# Mutating a nanobody against a glutaredoxin domain-containing protein

The target is a glutaredoxin domain-containing protein from Pentapetalae.

Target sequence: MDRVKNMVFERPVVVFSKSSCILSHTVKSLFNDFGVNPTIYELDEIARGREIEQALSVLGCSTLPTVFIGGELVGGANEIMSLQLKSDLKPMLIRAGALWLDLFSIQNVQCGMAQ

Starting nanobody, numbered sequentially rather than by an antibody scheme: EVQLLESGGGEVQPGGSLRLSCAASGFTDDYSIMSWYRQAPGKQREWVSVIYPDGYTAYAESVKGRFTISRDNAKNTLYLQMSSLRAEDTAVYYCAKKVLLEGLRIEEYWGQGTLVTVKP

Backbone model:
């Protein structure tokens, strides 16, 4: 629980996924189209990924991908697409500090998250 | 019980500087995402800047390079250093604090605001 809490509260966009999950690719591509570089945890490739997946399941997040924006649980691919269709996704990304409006500094977004 | 109190607003001439403060009291958990927002008369409240627990910061394009967000965890205080102020920066500035509760629930708290007026 506390590990998931820290993971989701330290970056603007956090995606929990598995490397085999096709829906995760769709979500990643959508964020890339916004110029957002999400922090992605591939649970089948990281240490203690099973513990994290179990913690997410306890919280009602039994399906992947599971997306957090600004520390808030958004849901999976369907919820992300619904927000996009309602034009609610972009304002959420802006408030989280993830979206670079009218910028040509995609390198800064990727390196800026680490810089 | 819990409170966010902004201060440091006032009148300033174009090109001037101000430092806003937001004192947080009554919170049992200092692990939080904190933000500044502002609202000009007749306009919607807009996001200005955010700081995350690990120190990641981001800024609205309109203030980037002129404003700096920071915090002092020992004093439970959020700051916004504003420089090169312009007339369009005139607004009531609000501090917001997101805390993460059990079950990954978010509670968001807001201050009452502090007025910044940049005289034309």
């Amino acid at each position: 629980m506390d590990r998931v809490k820290n993971m989701v509260f330290e970056r603007p966009v956090v995606v929990f996924s598995k490397s085999s999950c096709i829906l995760s690719h769709t979500v990643k591509s959508l964020f890339n189209d916004f110029g957002v570089n999400p922090t992605i945890y591939e649970l089948d490739e990281i240490a203690r990924g099973r513990e994290i997946e179990q913690a997410l399941s306890v919280l009602g997040c039994s399906t992947l991908p599971t997306v957090f924006i600004g520390g808030e649980l958004v849901g999976g691919a369907n919820e992300i697409m619904s927000l996009q269709l309602k034009s609610d996704l972009k304002p959420m990304l802006i408030r989280a500090g993830a979206l670079w409006l009218d910028l040509f500094s995609i390198q800064n977004v990727q390196c800026g998250m680490a810089q | 019980e819990v409170q966010l109190l902004e201060s440091g607003g006032g009148e300033v001439q174009p090109g001037g500087s101000l430092r806003l403060s937001c004192a947080a009291s009554g919170f049992t958990d200092d692990y939080s995402i904190m933000s500044w927002y502002r609202q000009a008369p007749g306009k919607q409240r807009e996001w200005v800047s955010v700081i995350y627990p690990d120190g990641y910061t981001a800024y609205a394009e309109s203030v980037k390079g002129r404003f700096t967000i920071s915090r002092d965890n020992a004093k439970n205080t959020l700051y916004l250093q504003m420089s090169s102020l312009r007339a369009e920066d005139t607004a009531v500035y609000y501090c917001a604090k997101k805390v993460l509760l059990e079950g990954l629930r978010i509670e968001e708290y807001w201050g009452q605001g502090t007025l910044v007026t940049v005289k034309p």

All structures and binding outcomes here come from computation, not from measurement.

## Step 1: G103K/L104I

G103K/L104I is predicted to impair binding severely. In the starting nanobody's CDR3, G103 grazes target L59, while L104 rests against target K5, L59 and F68. The variant cannot be placed reliably on the target. Lysine may crowd a spot that suits glycine, or isoleucine may branch too near the backbone to fit this largely hydrophobic patch. The starting design is kept.

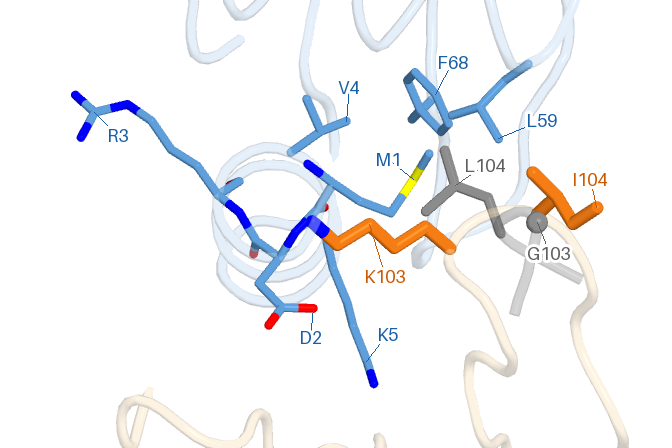
G103K/L104I overlaid on the earlier design's pose, with old side chains in gray, new ones in orange and target residues, including K5, L59 and F68, in blue. Here and below, any dashes link polar atoms that lie close in one sampled model; the text counts only contacts that most of the models share.

## Step 2: Y52F

Y52F underperforms the starting design in silico by a wide margin. The CDR2 tyrosine lies against target E10, R11 and P12 and hydrogen-bonds to the backbone of target A96. Phenylalanine keeps the ring and lacks only the hydroxyl, yet no convincing complex emerges. This suggests that the hydroxyl's bond helps anchor the loop, and Y52 stays.

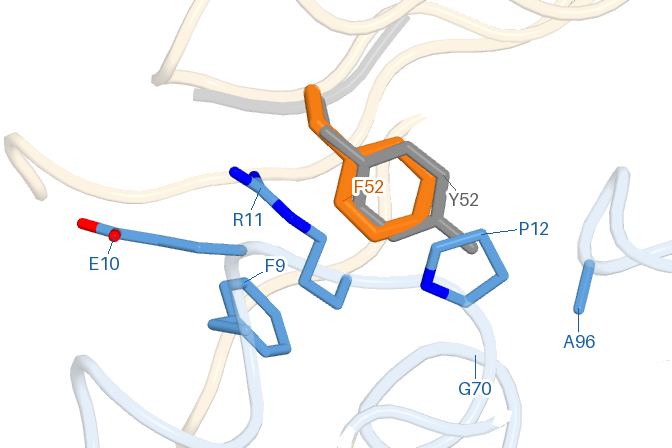
Y52F superimposed on the earlier pose, near target E10, R11, P12 and A96.

## Step 3: Y31F/L100Y

Y31F/L100Y is predicted to improve binding and becomes the best design so far. In CDR1, F31 gives up the tyrosine's hydrogen bonds to target N6 and E10 but remains against target N6 and F9. In CDR3, Y100 preserves leucine's contacts with target K5 and F9, reaches target V8 and hydrogen-bonds to the backbone of target G71. The backbone of binder G103 also gains a hydrogen bond to target K5.

The larger residue at 100 may fill its site better, or position 31 may be better off without tyrosine. This step cannot separate the two.

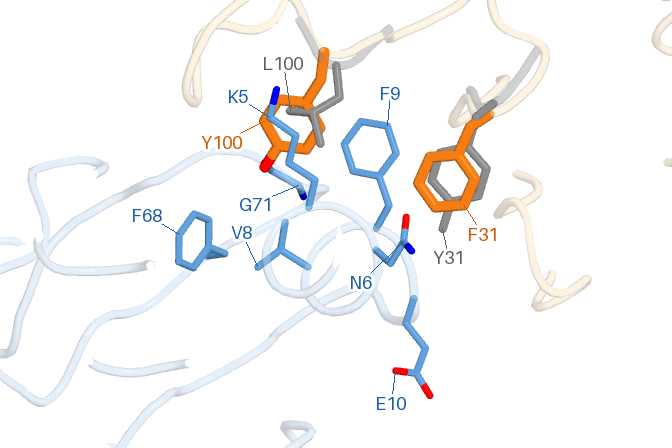
Y31F/L100Y with target K5, N6, V8, F9, E10 and G71.

## Step 4: I33M

I33M is predicted to be damaging and is dropped. In CDR1, I33 sits against target F9, and methionine keeps that contact while extending to target G70. Binder Y52 gains contact with target A96, and binder K98 with target F9. However, K98 loses its salt bridge to target E72, binder F31 leaves target F9, and binder G103 loses its bond to target K5. The longer side chain seems to unsettle useful interactions around it.

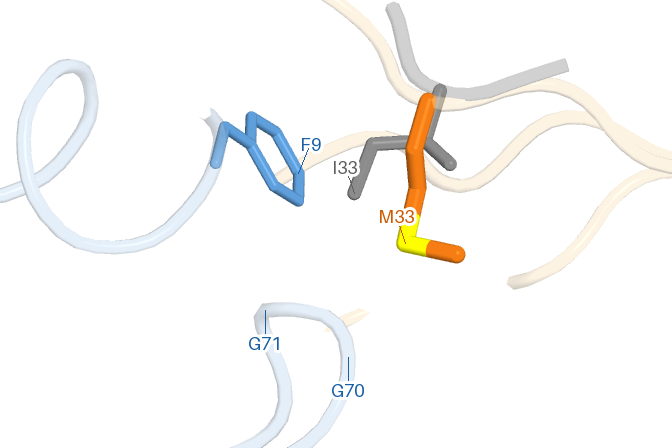
I33M beside target F9, G70 and G71.

## Step 5: S32Y

In silico, S32Y underperforms the best design so far, so serine stays. Either residue at this CDR1 position only brushes target F9, meaning that the ring adds no real contact. Meanwhile, binder F31 loses its packing against target F9, and the bond from binder G103 to target K5 disappears. The extra bulk may shift the loops without offering anything in return.

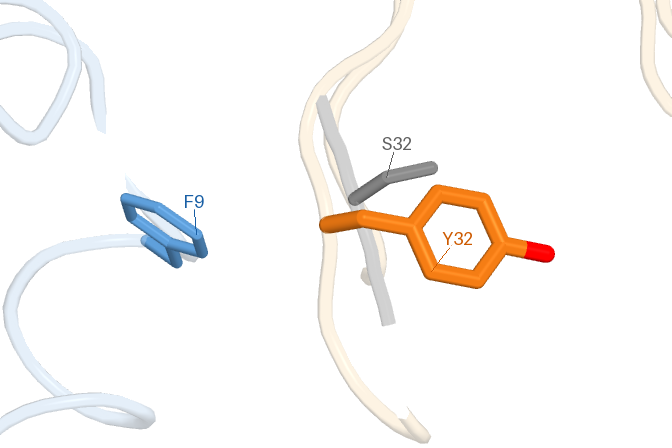
S32Y next to target F9.

## Step 6: Y56N

Y56N is predicted to be highly damaging and is discarded. Binder Y56, in CDR2, leans on target P12 and hydrogen-bonds to the backbone of target G97. With asparagine, the nanobody has no dependable modelled position. Aromatic rings pair well with proline, and asparagine is probably too short either to cover P12 or to reach the same backbone partner.

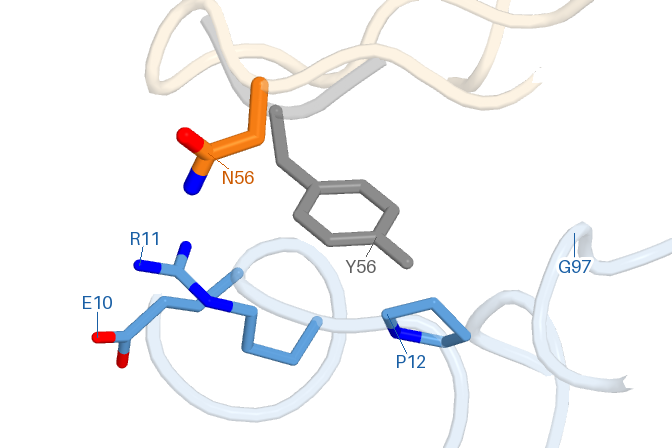
Y56N laid over the earlier pose, with target E10, R11, P12 and G97.

## Step 7: S32N/Y56F

Together, S32N and Y56F are predicted to impair binding, and neither is kept. Binder N32, like serine, hardly meets target F9. Binder F56 stays against target P12 but loses the hydrogen bond to target G97. Elsewhere, target K5 gains contact with binder L104 and loses its bond to binder G103.

The setback is smaller than with Y56N, which fits the ring doing useful work by itself. The missing hydroxyl could explain the remaining cost, but so could S32N.

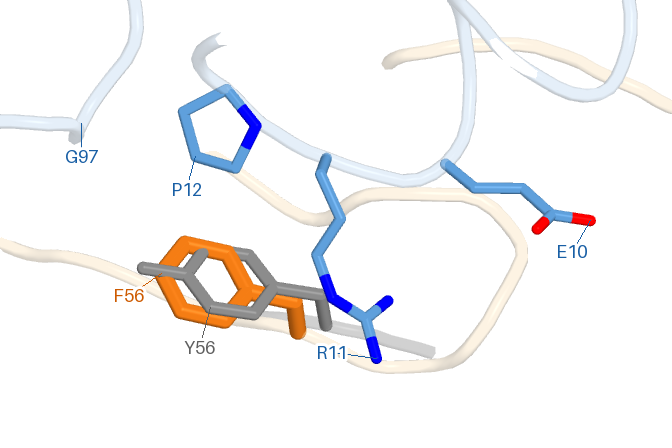
Y56F alongside target E10, R11, P12 and G97.

## Step 8: F31M

F31M is predicted to be tolerated, with no clear gain or loss. Methionine touches target N6 and F9 just as phenylalanine does, so a flexible nonpolar chain can apparently stand in for the ring. The best design so far retains F31.

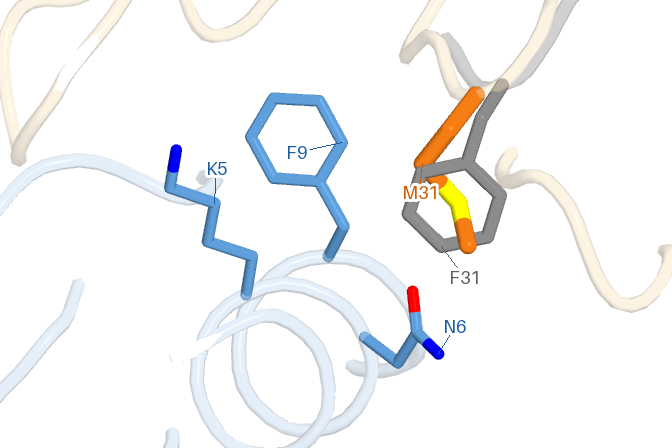
F31M with target K5, N6 and F9.

## Step 9: D54S

D54S outperforms the best design so far in silico and is carried forward with Y31F/L100Y. The CDR2 aspartate forms a salt bridge with target R11, but it also puts a negative charge close to target E10. Serine remains in contact with E10, hydrogen-bonds to its backbone and forms a hydrogen bond with R11 as well.

Relief from charge repulsion plausibly outweighs losing both the salt bridge and the bond between binder G103 and target K5. Where opposite charges sit side by side on a target, a neutral residue can be the better neighbor.

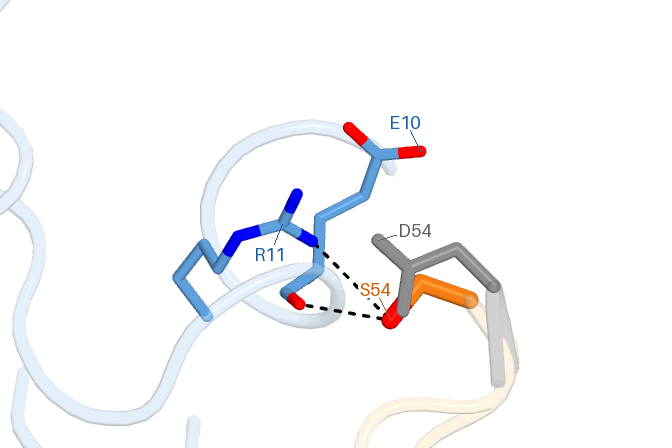
D54S beside target E10 and R11.

## Step 10: Y52R/L104F

Y52R/L104F is predicted to impair binding greatly and is set aside. In the best design so far, Y52 fits against target R11, P12 and A96 and bonds to the A96 backbone, while binder L104 meets target L59 and F68. The variant's placement is too uncertain to read contacts from. Arginine removes the ring and brings positive charge near target R11, a likely problem, though the bulkier F104 may contribute.

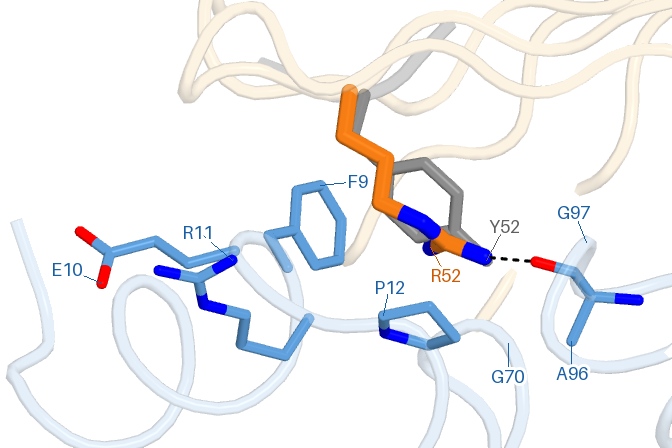
Y52R among target E10, R11, P12 and A96.

## Step 11: A58G/Y100L

The pair A58G/Y100L is predicted to leave binding about the same, and it is not adopted. In CDR2, A58 contacts target G97, which glycine only skims. Returning binder position 100 to leucine keeps target K5 and F9 in reach but gives up the V8 contact and the G71 backbone bond. Unless the two mutations offset each other, the lost interactions seem to matter little.

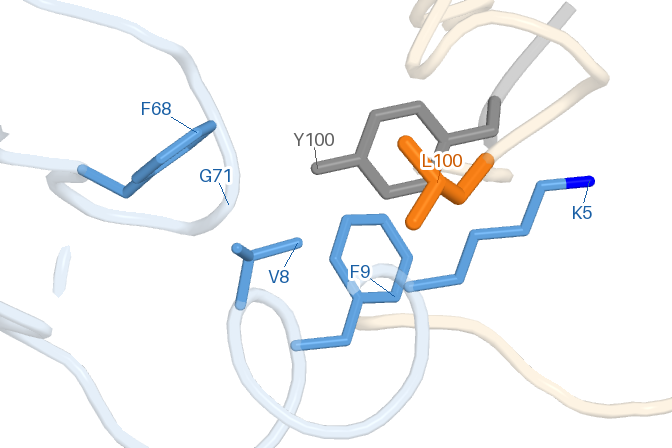
Y100L with target K5, V8, F9, F68 and G71.

## Step 12: Y52V/P53Y

With Y52V/P53Y, the design underperforms badly in silico, so both earlier residues stay. No trustworthy binding arrangement is found. Valine has neither the ring that binder Y52 sets against target R11 and P12 nor a hydroxyl for target A96. Replacing binder P53, which contacts target F9, also adds bulk and may loosen CDR2. Either change could be responsible.

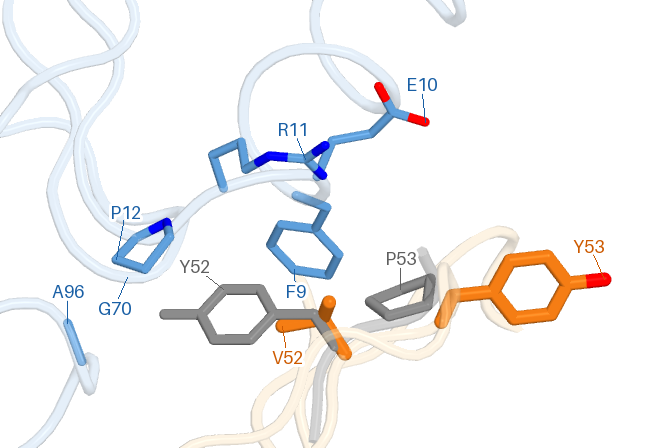
Y52V/P53Y overlaid on the earlier pose, near target F9, R11, P12 and A96.

## Step 13: Y52L/S54N

Y52L/S54N is predicted to be severely damaging and goes no further. The complex cannot be modelled with confidence. Leucine is hydrophobic but cannot reproduce the tyrosine's hydrogen bond to target A96, and asparagine may not fit where serine bonds to target E10 and R11. Given step 2, losing Y52 could be explanation enough.

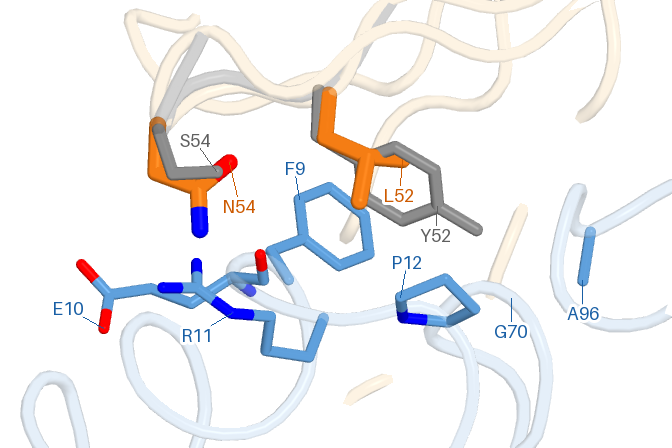
Y52L/S54N placed on the earlier pose, with target E10, R11, P12 and A96.

## Step 14: Y100L

On its own, Y100L is predicted to be tolerated, though without an advantage that would displace Y100. Leucine again contacts target K5 and F9 while losing target V8 and G71, and binder Y56 picks up a contact with target R11.

Tyrosine's extra interactions therefore look dispensable here. This hints that Y31F mattered in step 3, but that mutation is never tested alone, and the design has since acquired D54S.

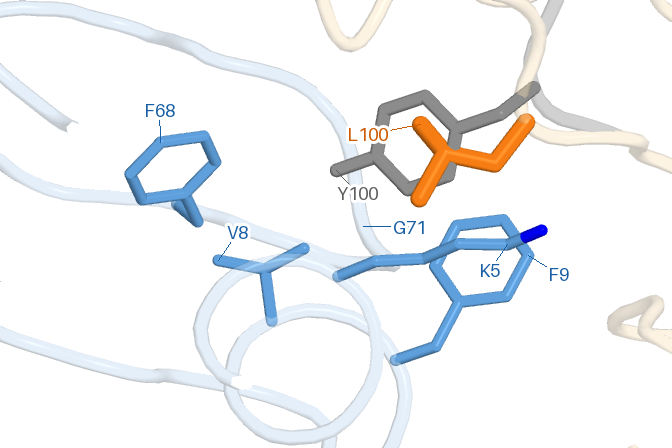
Y100L beside target K5, V8, F9 and G71.

## Step 15: I33L/Y52W

I33L/Y52W is predicted to impair binding sharply and is not retained. Beforehand, binder I33 touches target F9, and binder Y52 nestles against target R11, P12 and A96. Afterward, there is no reliable picture of the interface. Tryptophan is aromatic and can donate a hydrogen bond, but its size and geometry may not suit the tyrosine's site. Leucine at 33 could add to the cost.

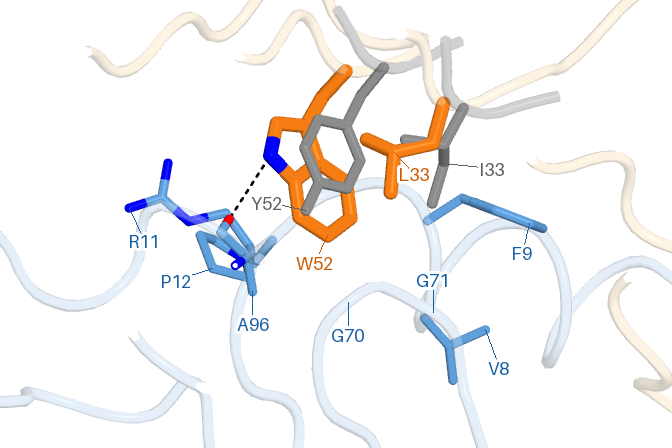
I33L/Y52W near target F9, R11, P12, G70 and A96.

## Step 16: S54T/Y56T

The S54T/Y56T variant heavily underperforms the best design so far in silico and is dropped. Binder T54 keeps serine's contact and backbone hydrogen bond with target E10 but loses the bond to target R11. Binder T56 loses the tyrosine's hold on target P12 and G97, and only grazes target E10 and R11. As in step 6, a short side chain at 56 is the likelier cause, although this pair does not isolate it.

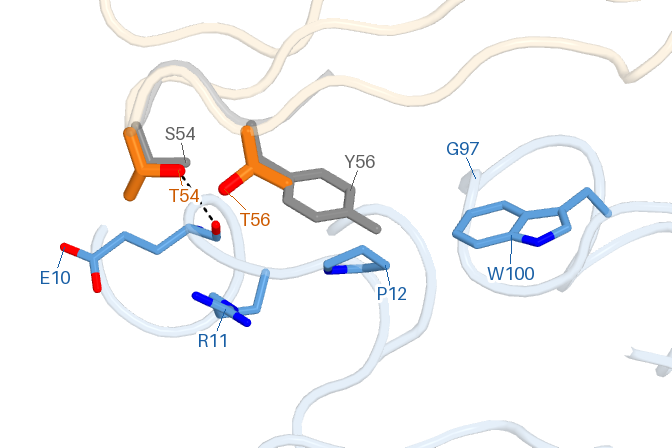
S54T/Y56T with target E10, R11, P12, G97 and W100.

## Step 17: F31N/Y100L

F31N/Y100L performs on a par with the best design so far in silico, leaving that design in place. Binder F31 contacts target K5, N6 and F9, whereas N31 keeps the F9 contact and hydrogen-bonds to N6. Binder L100 once more retains target K5 and F9 without reaching V8 or G71. Position 31 seems to accept polar as well as nonpolar residues that maintain contact with target F9.

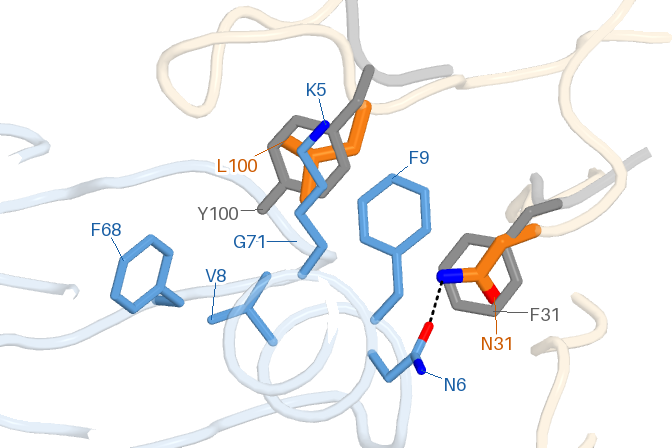
F31N/Y100L among target K5, N6, V8, F9 and G71.

## Step 18: S54A

S54A is predicted to be tolerated but no better, so serine is kept. Alanine loses the hydrogen bonds to target R11 and the E10 backbone, and makes only glancing contact with E10. Since this costs so little, the benefit of D54S probably comes more from removing aspartate's charge than from adding serine's bonds.

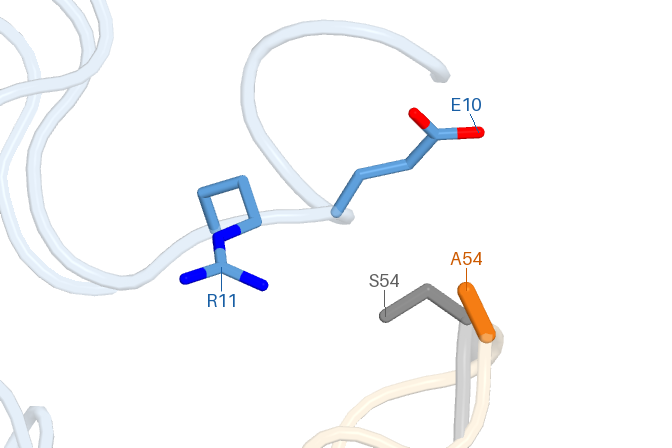
S54A next to target E10 and R11.

## The final design: Y31F/D54S/L100Y

The best design overall is the one from step 9, carrying Y31F/D54S/L100Y. It far outperforms the starting nanobody in silico, although confidence in its predicted interface is only moderate.

Final sequence: EVQLLESGGGEVQPGGSLRLSCAASGFTDDFSIMSWYRQAPGKQREWVSVIYPSGYTAYAESVKGRFTISRDNAKNTLYLQMSSLRAEDTAVYYCAKKVYLEGLRIEEYWGQGTLVTVKP

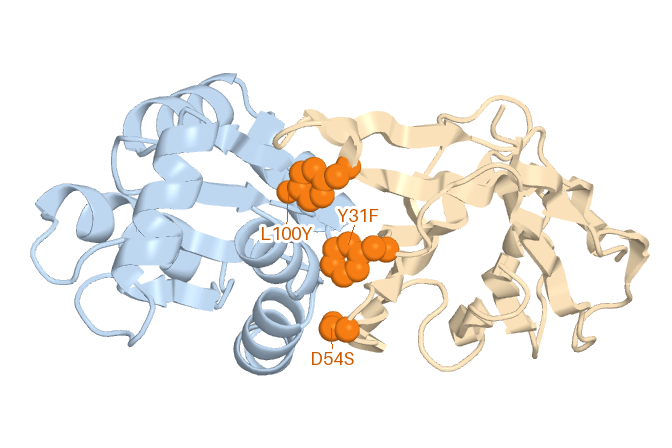
The whole final complex, with the target in pale blue, the binder in pale orange and side chains that differ from the start as orange spheres.

## What this target wants from a binder

Above all, the predictions favor tyrosines at binder positions 52 and 56. Both set a ring against target P12, and they hydrogen-bond to the target backbone at A96 and G97, respectively. Every variant lacking Y52 fares far worse, even with phenylalanine, as do those with a short polar residue at 56. Between them, position 54 favors a small neutral residue, serine or alanine, beside target E10.

Target F9 is the other hub, surrounded by binder residues 31, 33, 53, 100 and 106. Here the predictions allow more freedom: phenylalanine, methionine or asparagine at 31, and tyrosine or leucine at 100. They favor keeping S32 and I33, where other side chains may disturb neighboring contacts.

The modelled interface also includes salt bridges from binder D29 to target K5 and from binder K98 to target E72, plus framework W47 against target I94, R95 and G97. None of these binder residues is tested by mutation. Binder L104, against target L59 and F68, changes only in pairs that fare far worse, so leucine is the cautious choice.

The predictions argue against replacing Y52, shortening Y56, placing a negative charge at 54, or introducing longer side chains at 32 and 33.